# Side-chain substitutions in a minibinder against a Pseudonocardiaceae secreted protein

Target, a secreted protein from Pseudonocardiaceae (possibly a single domain): MAGYANRVITTHFPELAEDGEDIYVVFRNPKTQTMSKLEADAVALGPDGTPDRAQASAAVNGLMARLIIGGRLYDARVDGIDEAGNPLDQPLLTFPLTPESAAGLPLEVISAITDNVKSAQNPQ

Starting minibinder, 94 residues: SKEIRKILVDKIKKIIDDYTKNEKQKKFINFFIDEAVSELDEYEDSDDDDDDDDDLKEEARYLLSQLVFVYNLFGDGTDEFTELYEKLLEEIDD

Predicted structure:
């Protein structure tokens, strides 16, 4: 088998899990990816040449969707309450993610992916 | 706290300016910090004592998490940037 080592990273989130459940993300190690595509995808500008918030966030979420290849994650955008006062069930995110479905990632997952990028630069 | 936040933001912007060579990437990265600061400034100026249940602080944190992700992909990923960012998050939580 040929290729870079550590191309895939798995990160678990026991703080986000019910007892016995495994909440986790599987993503491509950014150090083994060419990131030149971000210029084309992430520099979406509004009509006057300035970034639009929705377009900028979609570009970042598109990057997340490209990096993430699997896991067991719920859509955090579903946060309502049913008629009985119980939180609504959150649906599982399906893979591959799209820029739209990546908007459902909770901050804890985004932070952990970011931290893994930084840790891969300084192994410890 | 608002004064300390401004100092931290100015230092972060200087690092982005110094260590992000592509002007389009620089604009893109700076957009996230500008939007996060705008969220915090607009609502804190109008309401000093009502920030206990703060959807607005959560939105700023979300924008800042996207900033850190993008800078670590495009920039040098310097320890100085990370330290300033973490201090900024602590200031927002105050």
């Amino acid at each position: 088998m040929a290729g870079y080592a550590n191309r895939v990273i798995t990160t678990h989130f026991p703080e986000l899990a019910e007892d016995g459940e495994d909440i986790y993300v599987v993503f491509r190690n950014p150090k083994t990816q060419t990131m030149s595509k971000l210029e084309a995808d992430a520099v979406a500008l509004g009509p006057d040449g300035t970034p639009d918030r929705a377009q900028a966030s979609a570009a970042v979420n598109g990057l997340m969707a490209r990096l993430i290849i699997g896991g067991r994650l719920y859509d955090a955008r579903v946060d309502g309450i049913d008629e009985a006062g119980n939180p609504l069930d959150q649906p599982l995110l399906t893979f591959p993610l799209t820029p739209e479905s990546a908007a459902g990632l909770p901050l804890e997952v985004i932070s952990a992916i970011t931290d893994n990028v930084k840790s891969a630069q300084n192994p410890q | 706290s608002k004064e300390i936040r401004k100092i931290l933001v100015d230092k972060i912007k200087k690092i982005i300016d110094d260590y992000t060579k592509n002007e389009k990437q620089k604009k893109f990265i700076n957009f996230f910090i500008d939007e996060a600061v705008s969220e915090l400034d607009e609502y804190e100026d109008s309401d000093d004592d009502d920030d206990d249940d703060d959807d607005l602080k959560e939105e700023a944190r979300y924008l800042l998490s996207q900033l850190v992700f993008v800078y670590n992909l495009f920039g040098d990923g310097t320890d100085e940037f990370t330290e300033l960012y973490e201090k900024l998050l602590e200031e927002i939580d105050d």

The target site was largely helical, combining nonpolar residues such as V60, L63 and L107 with the charged R53, D115 and K118. All structures and binding changes were computed, not measured. Each step was compared with the baseline, the best design up to that point.

## Step 1: K to P at position 24

According to the structural model, this substitution decreased binding, and it was dropped. Proline can disturb a helix, here binder helix 2, but neither design had a reliable binding pose to explain the result.

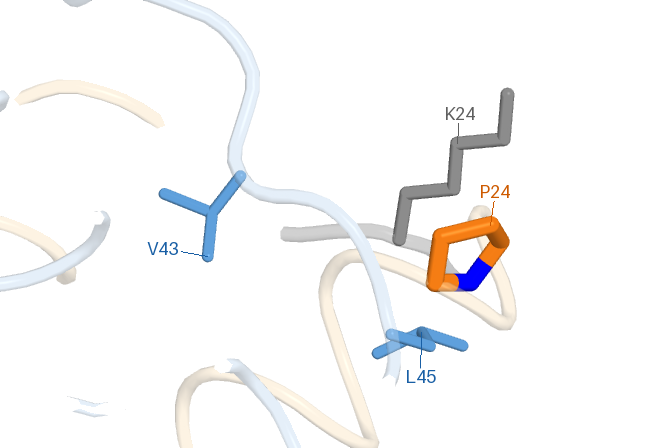
K to P at position 24, with the old side chain gray, the new one orange, and target V43 and L45 blue. Each close-up shows one of several predicted models, with close polar atoms joined by dashes; only those that persist from model to model count as bonds in the text.

## Step 2: F to L at position 28, V to R at position 68

This pair was predicted to enhance affinity and became the baseline. A defined pose emerged, with L28 in helix 2 against target A56 and A59. R68 in helix 3 lay against target T114 and formed a salt bridge with D115. Either the smaller hydrophobe or the complementary charge could have helped.

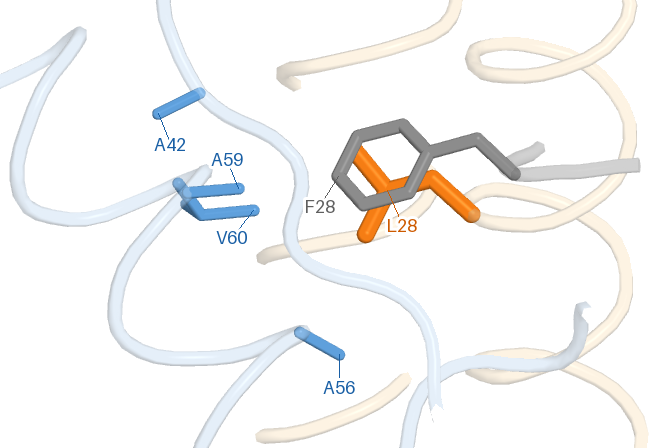
F to L at position 28, with target A56, A59 and V60.

## Step 3: L to K at position 73, D to N at position 79

These substitutions sharply lowered predicted affinity and were discarded. L73 in helix 3 had contacted target L38, L63 and V117, while D79 in helix 4 paired with target K118. The variant had no reliable pose, perhaps because it put charge into a nonpolar patch while removing a salt bridge.

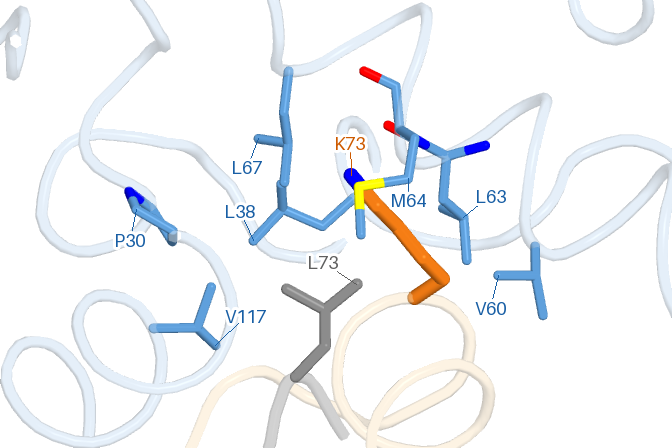
L to K at position 73, overlaid on the earlier pose, with target L38, L63 and V117.

## Step 4: G to P at position 77

This substitution was expected to raise affinity and was kept. The loop glycine had only grazed target K118 and N122, whereas proline rested against K118. Proline may also have stiffened the loop.

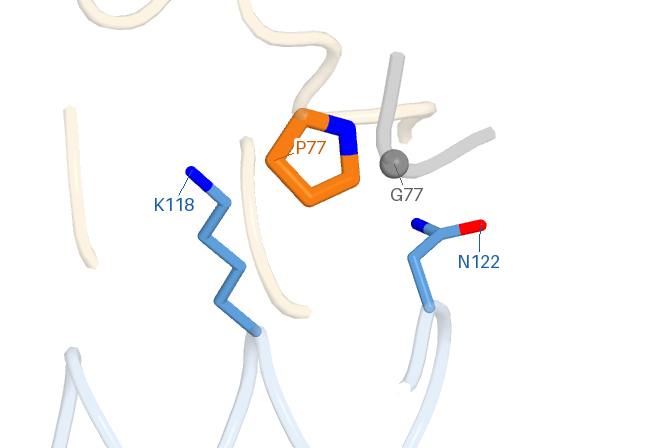
G to P at position 77, with target K118 and N122.

## Step 5: F to A at position 31, Y to F at position 62

In the model, this pair severely impaired binding and was rejected. F31 in helix 2 had covered target P51, D52, R53 and A56, while Y62 in helix 3 only brushed target L107 and I110. No dependable pose remained, possibly through loss of the F31 ring, although neither substitution was isolated.

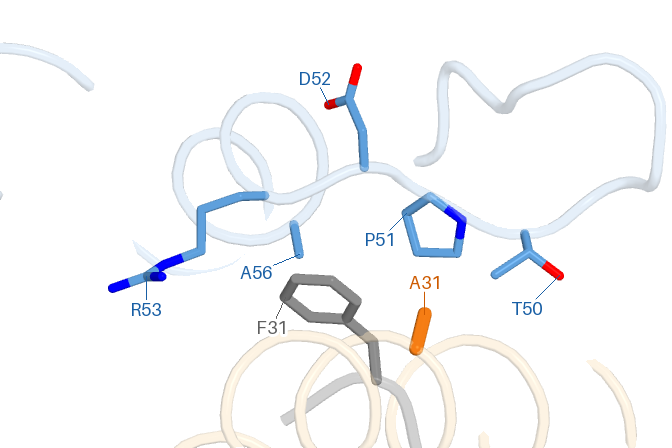
F to A at position 31, overlaid on the earlier pose, with target P51, D52, R53 and A56.

## Step 6: E to I at position 39, L to M at position 73, T to D at position 82

Once these substitutions were made, the predicted interaction strengthened, and all were retained. In helix 4, D82 turned a marginal contact with target K118 into a salt bridge. M73 contacted target L38 and V117, where leucine had met L63, V117 and Q121. Together these apparently outweighed the salt bridge to target R53 given up at position 39 in helix 2.

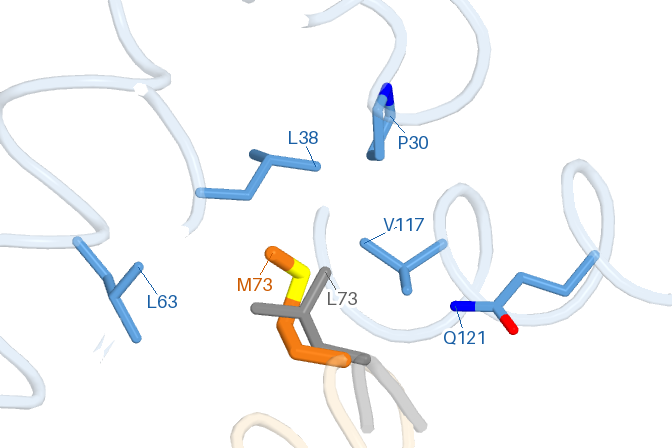
L to M at position 73, with target L38, L63, V117 and Q121.

## Step 7: Y to F at position 62, R to V at position 68, F to L at position 69

The model indicated a large decrease in binding, so the baseline stood. Along helix 3, F62 lost target I110, V68 could not pair with target D115, and L69 lost target V60 and L67 while reaching T114. Reduced nonpolar coverage and the missing charge may both have contributed.

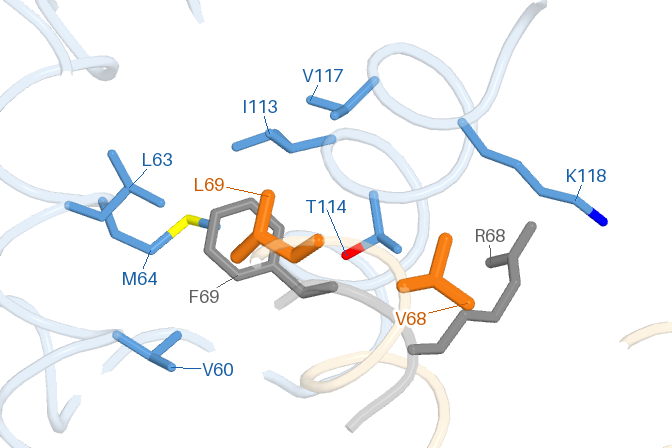
F to L at position 69 and R to V at position 68, with target V60, L63, M64 and T114.

## Step 8: F to L at position 31, E to K at position 35, G to H at position 75

This variant was computed to be strongly affinity-lowering and was set aside. It had no reliable pose. E35 in helix 2 had paired with target R53, which lysine would plausibly repel, and leucine replaced the ring covering that same arginine. Loop residue G75 had merely skimmed target Q121.

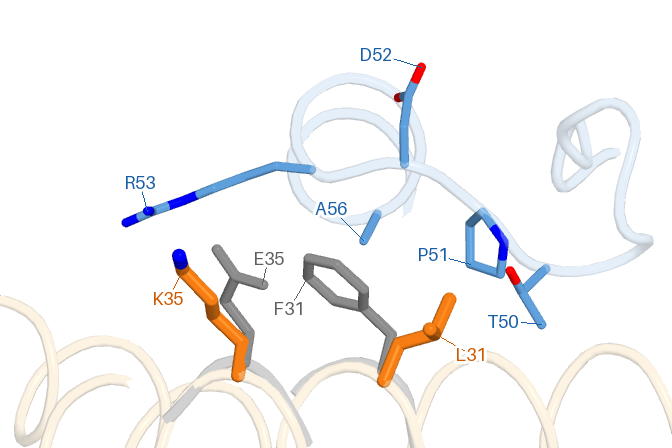
F to L at position 31 and E to K at position 35, overlaid on the earlier pose, with target P51, R53 and A56.

## Step 9: S to A at position 65

This substitution raised predicted affinity and was carried forward. Both residues lightly touched target L107 and I110, but alanine may better suit helix 3 and those nonpolar neighbors. Binder Y62 gained a hydrogen bond to the target L105 backbone, while binder N72 lost one to T114.

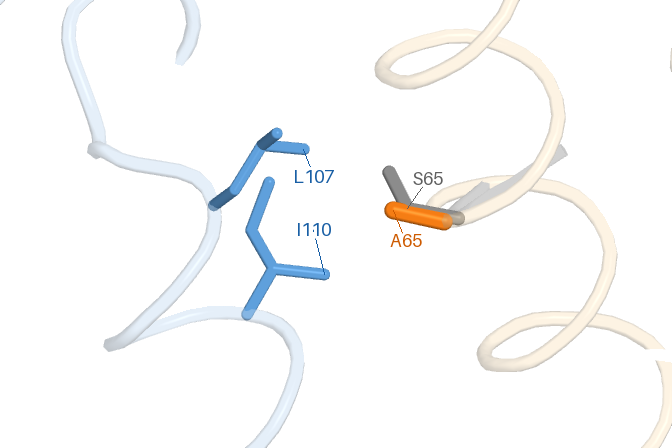
S to A at position 65, with target L107 and I110.

## Step 10: F to L at position 32, R to K at position 68

This pair was expected to lower affinity and was not kept. In helix 2, L32 scarcely reached target A56 and V60, which phenylalanine had covered. K68 lost the salt bridge to target D115. Either loss could have mattered.

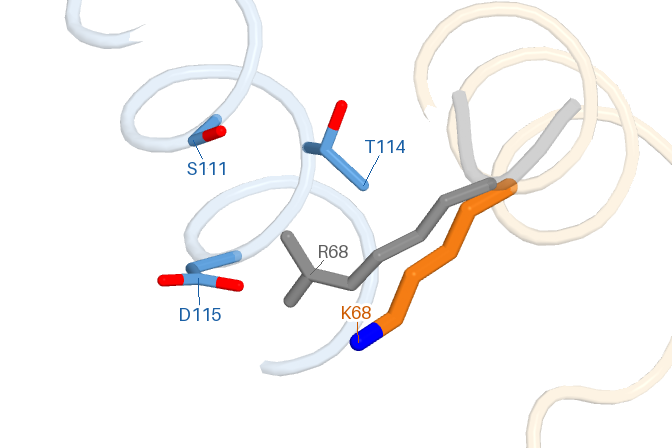
R to K at position 68, with target S111, T114 and D115.

## Step 11: L to E at position 63

This substitution made essentially no difference to modelled binding, leaving the baseline unchanged. In helix 3, glutamate formed a salt bridge with target R53, which leucine had hardly reached. Binder E59 lost its own bridge to R53, suggesting an even exchange.

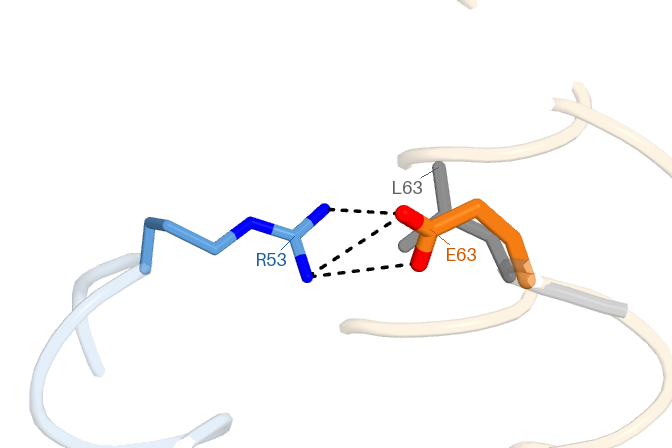
L to E at binder position 63, with target R53.

## Step 12: E to F at position 35, R to H at position 61, F to A at position 69

With these substitutions, the predicted interaction was badly undermined, and none was retained. No trustworthy pose remained. E35 had paired with target R53, and F69 had covered target V60, L63, M64 and L67. Those losses seemed likelier causes than replacing R61 in helix 3, which only grazed target L107.

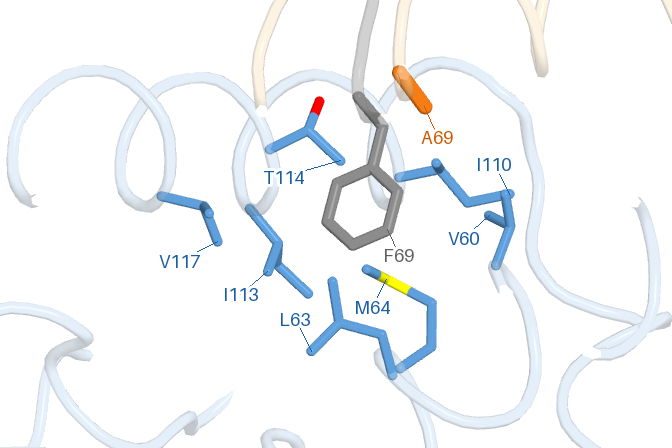
F to A at position 69, with target V60, L63 and M64.

## Step 13: F to D at position 31, R to F at position 61, Y to F at position 62

According to the model, this combination decreased binding, and it was dropped. D31 kept only a faint contact with target P51, and F61 remained peripheral. Lacking a hydroxyl, F62 lost the hydrogen bond to target L105. New contacts with target A103 and S57 apparently did not compensate.

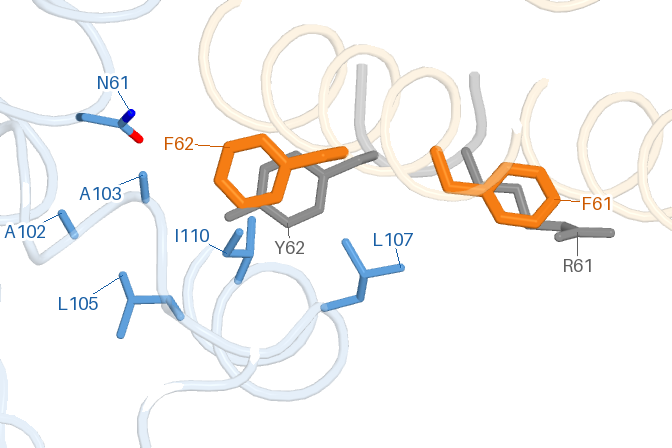
Y to F at position 62 and R to F at position 61, with target A103, L105, L107 and I110.

## Step 14: K to P at position 24, D to A at position 53

This pair was predicted to be affinity-enhancing and became the baseline. K24 had lain against target V43 and L45, whereas proline just brushed L45. Binder position 53 made no persistent contact before or after, so contacts did not explain the gain. Alanine may have stabilized helix 3, or proline, unfavorable in step 1, may have suited this later design.

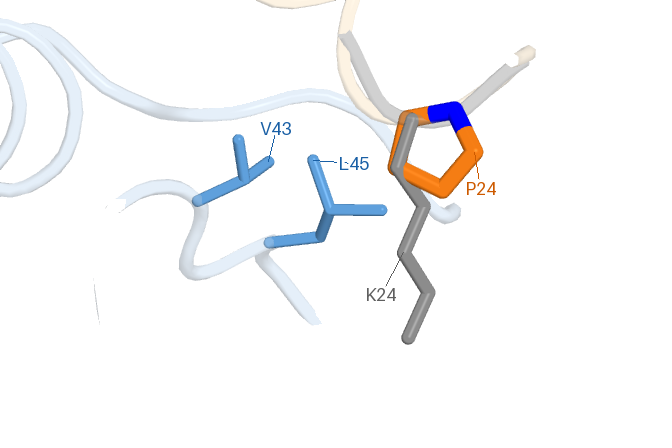
K to P at position 24, with target V43 and L45.

## Step 15: L to M at position 63, M to L at position 73

These substitutions were expected to lower affinity and were discarded. M63 made fuller contact with target R53, but L73 exchanged target M35 for target L63, and binder N72 lost a backbone hydrogen bond to target Q121. Methionine's longer reach may have suited position 73, although it was never tested alone.

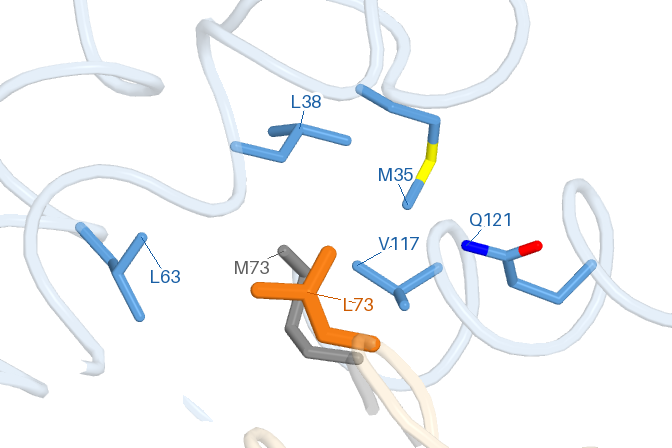
M to L at position 73, with target M35, L38, L63 and V117.

## Step 16: R to K at position 68

Lysine greatly impaired modelled binding, so arginine stayed. Both contacted target T114 and paired with D115. Binder M73 lost its backbone hydrogen bond to target Q121 while binder N72 gained contacts, leaving the size of the loss unexplained.

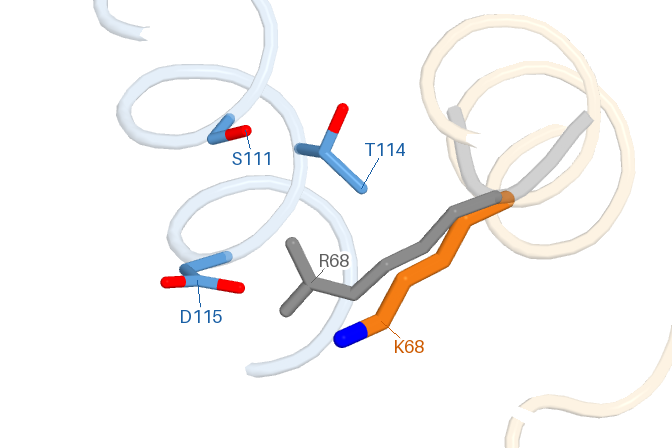
R to K at position 68, with target S111, T114 and D115.

## Step 17: P to H at position 24, R to K at position 68

Once both were made, the predicted interaction was much weaker, and the baseline was retained. Histidine, like proline, only skimmed target L45, and K68 again kept the bridge to target D115. Step 16 suggested that lysine alone could account for the decline.

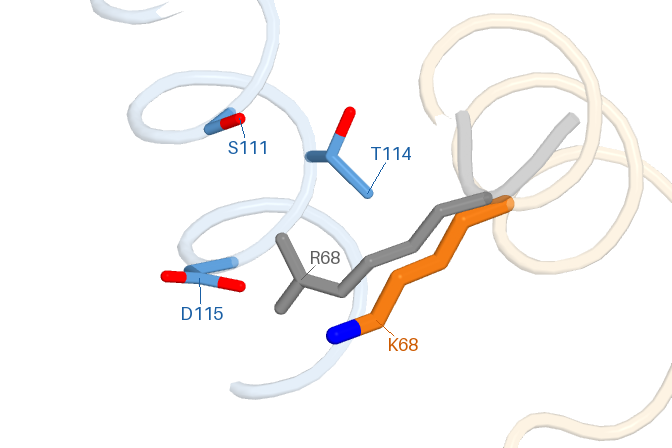
R to K at position 68, with target S111, T114 and D115.

## Final design

The best design came from step 14: SKEIRKILVDKIKKIIDDYTKNEPQKKLINFFIDEAVSILDEYEDSDDDDDDADDLKEEARYLLAQLRFVYNMFGDPTDEFDELYEKLLEEIDD

It carried P24, L28, I39, A53, A65, R68, M73, P77 and D82. Its interface was confidently modelled, and its predicted binding was far better than that of the starting design.

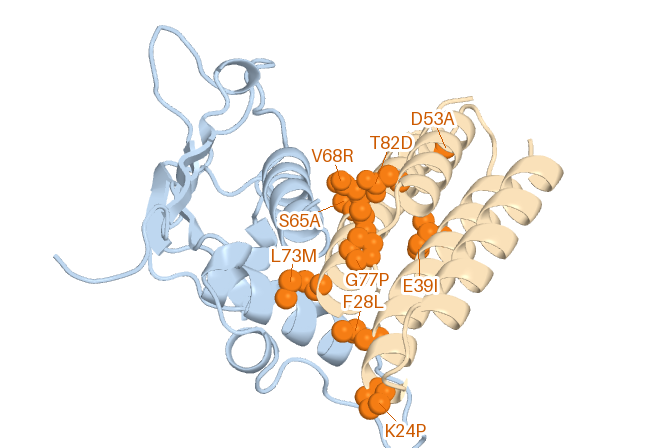
The final complex, with the target pale blue, the binder pale orange and side chains that differ from the start as orange spheres.

## What the predictions favored

The predictions favored large nonpolar side chains at the center of the interface: F69 on target V60, L63, M64 and L67, and M73 on target M35, L38 and V117. Binder L28, F31 and F32 surrounded target A56. Near target L107, they favored a small alanine at position 65, beside a Y62 that hydrogen-bonded to the target backbone.

Complementary charges bordered these patches, with binder E35 and E59 facing target R53, D79 and D82 facing target K118, and R68 facing target D115. Single substitutions supported A65, the loop residue P77, and arginine over lysine at position 68. The other preferences were inferred from combined changes or contacts.

The predictions disfavored variants that shrank the aromatics at positions 31, 32 or 69, removed the Y62 hydroxyl, placed a positive charge at position 73, or replaced E35, R68 or D79. Offering target R53 another acidic partner brought no predicted gain.